# Mutational analysis of a minibinder against an AbiEi antitoxin domain protein

The target was an AbiEi antitoxin C-terminal domain-containing protein from Micrococcales.

Target sequence: MSVPDPAHVLLSADTQVAWPTRREDVARVMVLPRGATVALADRRPGGRGRLRRAAGRLGVRVDAEYIVLPTWGHATFVAADDPATVRWLLSTFTTTPPRVTRGTYLIEALQRATQRAGGTRAGAVVILRVTGALVPGRILVGTRR

Starting binder, 63 residues: SNLAQEVRDGVTLDKDDKVTPESREFIRSKLPNVEEIAEAKGKEGNIWVIIRGKGVFMFIPKN

Co-folded model of the target and the binder:
Amino acid sequence: MSVPDPAHVLLSADTQVAWPTRREDVARVMVLPRGATVALADRRPGGRGRLRRAAGRLGVRVDAEYIVLPTWGHATFVAADDPATVRWLLSTFTTTPPRVTRGTYLIEALQRATQRAGGTRAGAVVILRVTGALVPGRILVGTRR
Amino acid sequence: SNLAQEVRDGVTLDKDDKVTPESREFIRSKLPNVEEIAEAKGKEGNIWVIIRGKGVFMFIPKN
């Protein structure tokens, strides 16, 4: 069974995810017409900065950013990268994947921290920033300039 | 509790690969703010159930 491309739930079925570290994907994005929808993906911690820089290099306007949980390869959720959404997700779902990775261990730690934050706005901001730094799956959706 | 697993285990498809009405009610009873429940066909013909709400998409593989 193939794992679906998480970006397909965010976009039309014919939008193909581009990996900025792959030369063929970069070339494909560079030839897209103005106004075309682009989805950029990263599978490593710290991907927010990398994807934003890649969007700048590729002439892509950032329209939305998403995290993929627990990891890209074992995606269960794709969530908007904002404090309210991430906090709701982490406080509502208890997820224990069958394979332990650094991403899944960190997700469990974030869930415990969310429970301790008690619903505050400051806690939500902290959770979002830590999630952005630690979660290894991200999608940036944008528009070719 | 493992709500994601409960939802995965409780969702069924009919013979036309559509989420059954019973499963739609089940999903809405377990998850707040469900805006859309859809089916998507993967590249190998496998079926995914996609639940969207509150800026979150949840993927449930079915085959």

The site on the target comprised its N-terminal segment (Met1 to Leu10), a strand running from Thr76 to Ala80, and a helical face bearing Trp88, Leu89 and Phe93. All structures and outcomes were computed, and none was measured in an assay. Each mutant was made from the best design so far, called the baseline, and compared with it.

(1) Versus the baseline, N2E was predicted to bind about equally well. It replaced a neutral amide with a negative charge in the binder's N-terminal loop. Neither the starting design nor the mutant could be placed reliably on the target, so no contacts were assigned, and Asn2 was kept.

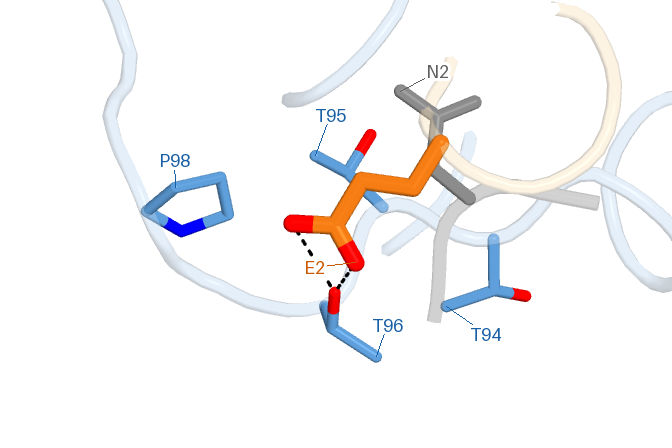
N2E, with the old side chain in gray, the new one in orange, and target residues Thr94, Thr95, Thr96 and Pro98 in blue. These views use one predicted model apiece and draw its polar contacts as dashes; the text goes by what most predictions agree on, which may be fewer bonds.

(2) The binder with G55F was predicted to underperform the baseline. Its placement remained uncertain, leaving no contacts to explain the decline. Glycine permits backbone angles that phenylalanine disfavors, which may have mattered in this loop.

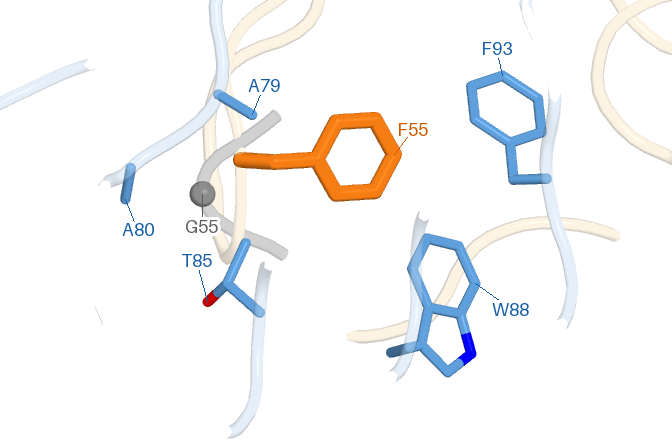
G55F with target residues Ala79, Ala80, Thr85, Trp88 and Phe93.

(3) Model output for P32W indicated impaired binding to the target. A rigid loop proline gave way to a large aromatic residue, possibly altering the loop's shape, but there was again no dependable complex to interpret.

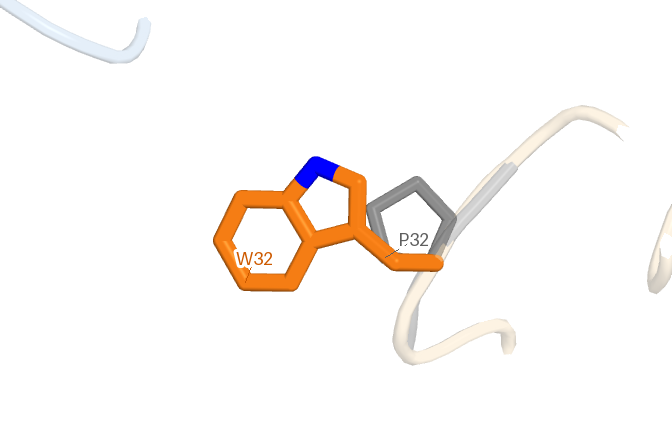
P32W, with the old binder superimposed on the new pose and no target residue near enough to draw.

(4) Under K54R and V56M, predicted binding was essentially unaffected. The pair preserved a positive charge in a loop and a hydrophobic side chain in the binder's third strand. The binding mode stayed unresolved, and neither mutation was kept.

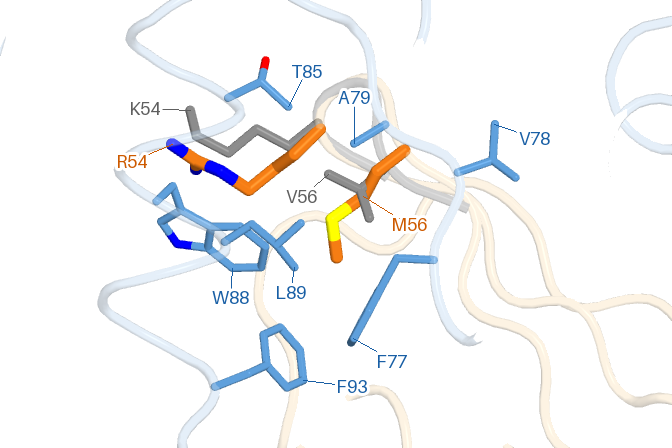
K54R and V56M with target residues including Phe77, Val78, Ala79 and Trp88.

(5) Versus the baseline, the mutant with S1E and L31K was predicted to bind worse. Both mutations put charges into loops, the second at the expense of a hydrophobic side chain. Their effects could not be separated, and no reliable contacts were available. The starting design remained the baseline.

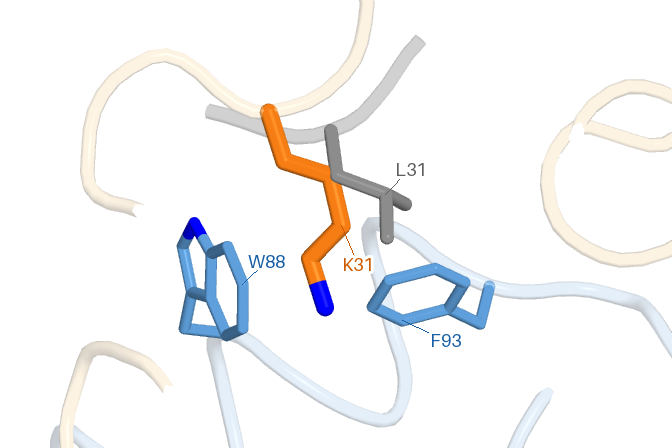
L31K with target residues Trp88 and Phe93.

(6) The binder with V7L and F57V was predicted to outbind the baseline by a large margin, and it took up a well-defined position on the target. Val57, in the third strand, packed against target Val9 and formed a backbone-to-backbone hydrogen bond with target Val78. Leu7, in the first helix, only grazed target Phe93. Valine is compact and favors strands, so it may have let the binder and target strands pair where phenylalanine had been too bulky. Neither mutation was tested alone, and both were carried forward.

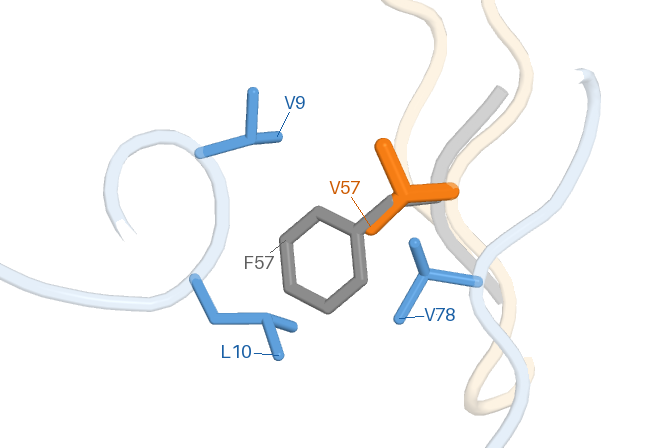
F57V with target residues Val9, Leu10 and Val78.

(7) Model output for A4Y indicated roughly unaltered binding. Ala4, in the first helix, had made marginal contact with target Phe93, whereas the tyrosine lay against both Thr76 and Phe93 of the target. The added contact brought no clear benefit, and the baseline kept Ala4.

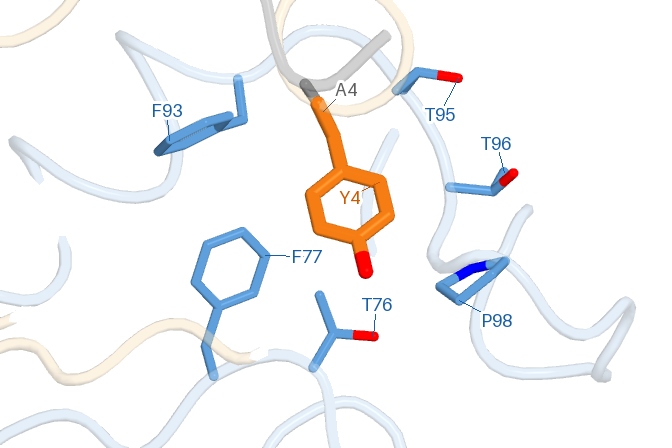
A4Y with target residues including Thr76, Phe77 and Phe93.

(8) Under S1H and L7N, predicted binding was worse. His1 lost the light contact of Ser1 with target Thr95, while Asn7, like the leucine, just reached target Phe93. The binder shifted: its Lys30 and Leu31 met target Trp88, and its Trp48 moved onto target Val9, giving up packing with Ser2 and Val3 and a hydrogen bond to Ser2. A polar residue at position 7 may have unsettled the helix, although either mutation could have caused the shift.

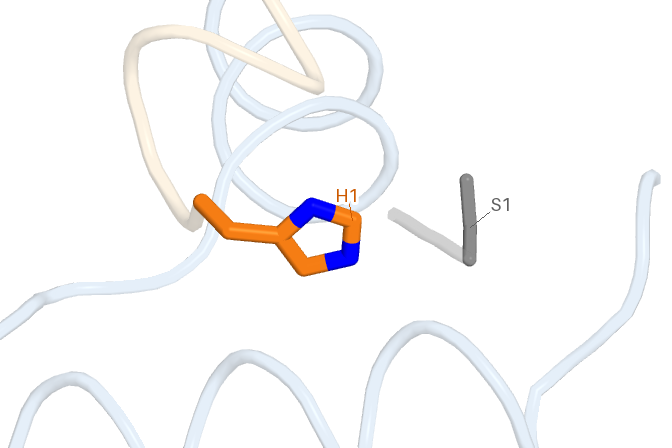
S1H, with the old binder overlaid on the new pose and no target residue within drawing range.

(9) Versus the baseline, K54R was predicted to bind worse. Both lysine and arginine at this loop position rested against target Trp88. Binder Pro32 gained contact with Trp88, while binder Val56 lost contact with target Ala79. The larger charged group may have disturbed the neighboring strand, a cost that might not have shown in the poorly placed mutant 4.

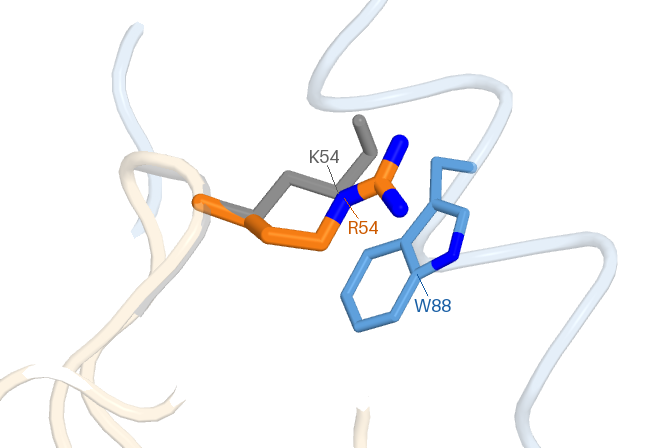
K54R with target residue Trp88.

(10) The binder with E44D was predicted to fall far short of the baseline. Glu44, in a loop, had only brushed target Met1 and Ser2. The shorter aspartate kept the charge and formed a hydrogen bond with Ser2, and binder Pro32 gained contact with target Trp88. These contacts did not explain the large decline.

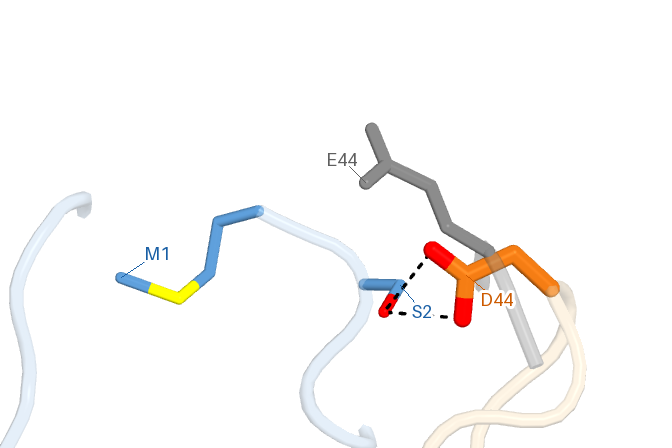
E44D with target residues Met1 and Ser2.

(11) Model output for G53M indicated improved binding. Gly53, in the second strand, had made no persistent target contact, whereas Met53 lightly touched target Trp88. Binder Pro32 also came to rest on that ring as Lys54 left it. Methionine may have given the indole a more hydrophobic setting, or steadied the strand better than glycine. This mutant became the baseline.

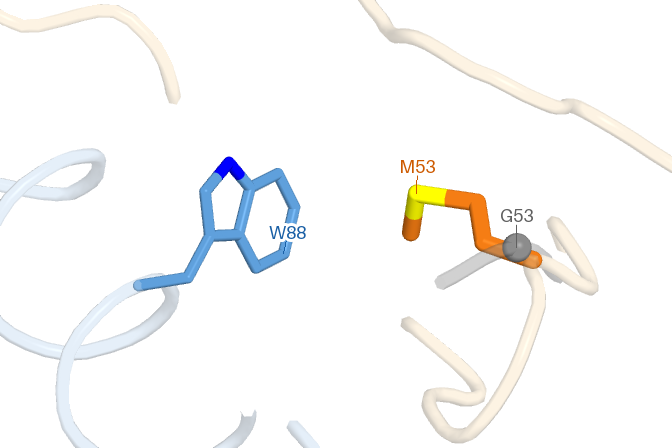
G53M with target residue Trp88.

(12) Under S1L and I50L, predicted binding was far worse. The binder's first residue, previously without a stable contact, formed a backbone hydrogen bond to target Thr94. In the second strand, Leu50 packed against target Val9 as Ile50 had, and binder Val57 picked up contact with Val9 too. The contacts gave no reason for the drop. Losing the strand-favoring β-branch of isoleucine was one possibility, but I50L was not isolated.

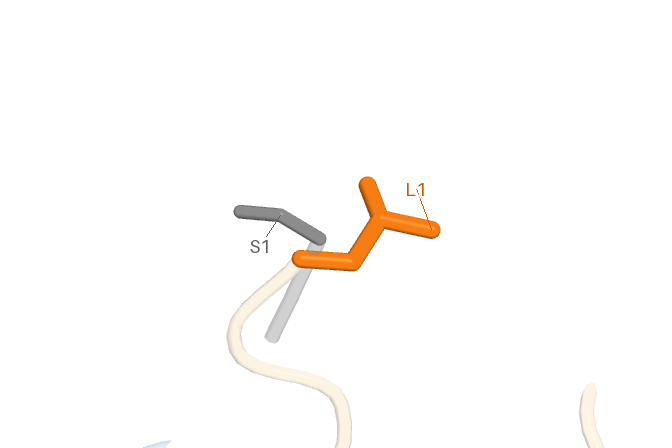
S1L, with no target residue close enough to be shown.

(13) Versus the baseline, F59Y was predicted to bind worse. Phe59, in the third strand, had packed against target Val9, Thr76, Phe77 and Val78. Tyrosine kept the backbone hydrogen bond with Thr76 but lost the Phe77 contact. Binder Lys43 also lost its backbone hydrogen bond to target Ser2, although Val57 gained contact with target Val9. The added hydroxyl probably fitted poorly in this largely nonpolar patch.

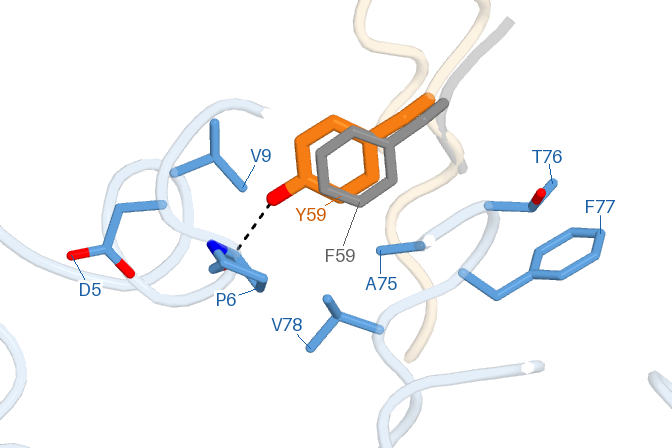
F59Y with target residues including Pro6, Val9, Thr76, Phe77 and Val78.

(14) The binder with W48T and V56F was predicted to underperform the baseline severely. Trp48, in the second strand, had covered target Met1 through Pro4 and hydrogen-bonded to the Ser2 backbone, whereas Thr48 reached only Pro4. In the third strand, Phe56 added target Phe77 and Leu89 to the Ala79 and Trp88 contacts of valine. Binder Lys43 lost its bond to target Ser2, Phe59 traded target Phe77 for Ala75, and Val57 gained target Val9. Uncovering the target's N-terminus plausibly outweighed the new packing, though crowding by Phe56 could also have contributed.

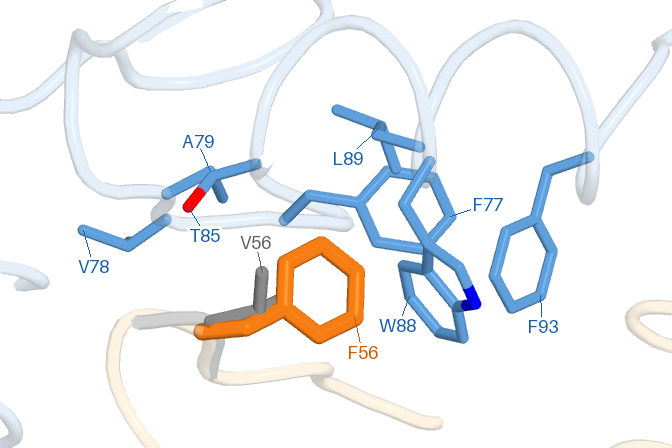
V56F with target residues including Phe77, Ala79, Trp88 and Leu89.

(15) Model output for A4Y, now on the baseline containing Met53, indicated improved binding. Ala4 had packed against target Phe93, whereas Tyr4 lay against target Thr76, and binder Val56 lost contact with target Ala79. The longer side chain may have helped by linking the helix to the target strand. However, it had also reached Thr76 in mutant 7 without benefit, so the gain appeared to depend on G53M in a way the contacts did not explain. A4Y was carried forward.

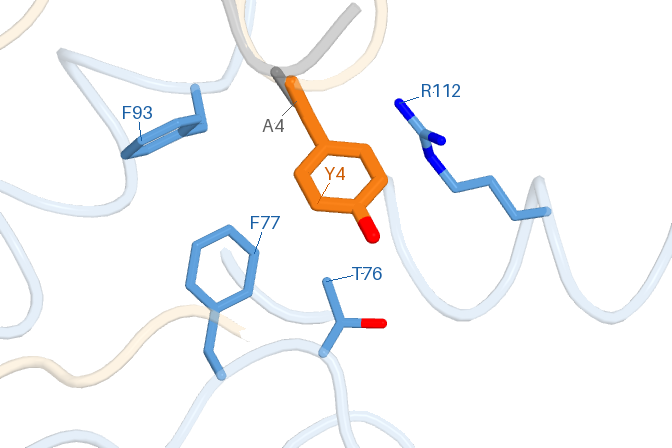
A4Y with target residues Thr76, Phe77, Phe93 and Arg112.

(16) Under L7M and L31K, predicted binding was far worse. Met7 packed more fully against target Phe93 than Leu7 had. Lys31 kept the loop's contact with Phe93 and added target Trp88, which binder Pro32 no longer touched. Partly burying a charge on this aromatic surface may have been costly. Mutant 5 also carried L31K and declined, but a second mutation was present each time.

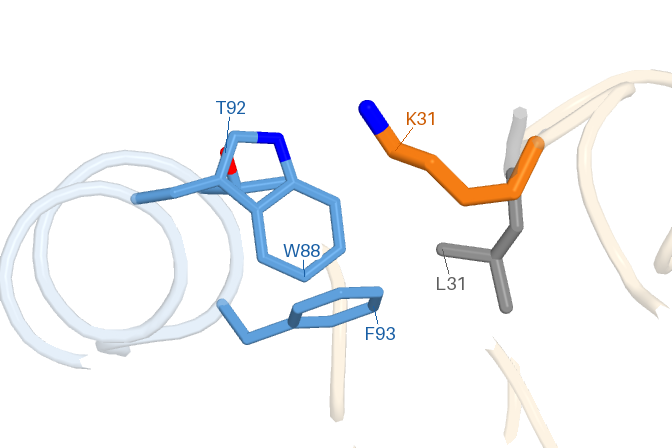
L31K with target residues Trp88, Thr92 and Phe93.

The best design was mutant 15, which carried A4Y, V7L, G53M and F57V. It had a confidently modelled interface and was predicted to bind far better than the start.

Final sequence: SNLYQELRDGVTLDKDDKVTPESREFIRSKLPNVEEIAEAKGKEGNIWVIIRMKGVVMFIPKN

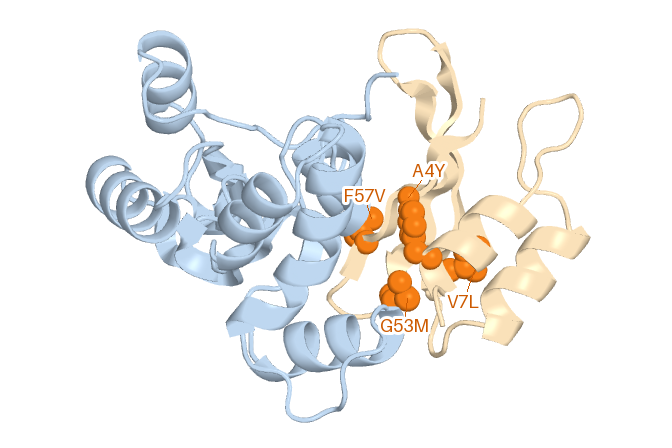
The whole final complex, with the target in pale blue, the binder in pale orange and the side chains that differ from the start as orange spheres.

The predictions favored a binder that paired with the target strand, through backbone hydrogen bonds from binder Gly55, Val57 and Phe59 to target Ala80, Val78 and Thr76, respectively. The preferred residues were glycine at 55, a compact valine at 57 (tested together with Leu7) and an aromatic ring without a hydroxyl at 59. On one side of this pairing, the large ring of binder Trp48 covered the target's N-terminus, supported by hydrogen bonds from Lys43 and Asn46, while Ile50 and Arg52 engaged target Val9. On the other, nonpolar binder side chains covered the target's aromatic residues: Pro32, Met53 and Val56 on Trp88, and Leu3, Leu31 and Met58 on Phe93. With Met53 present, a tyrosine at binder position 4, reaching target Thr76, was also favored.

The predictions argued against bulky aromatics at binder positions 32 and 55, aspartate at 44, arginine at 54 and tyrosine at 59. Less certainly, because they came from paired mutations, they also disfavored a polar residue at 7, a charge at 31, a small residue at 48 and leucine at 50.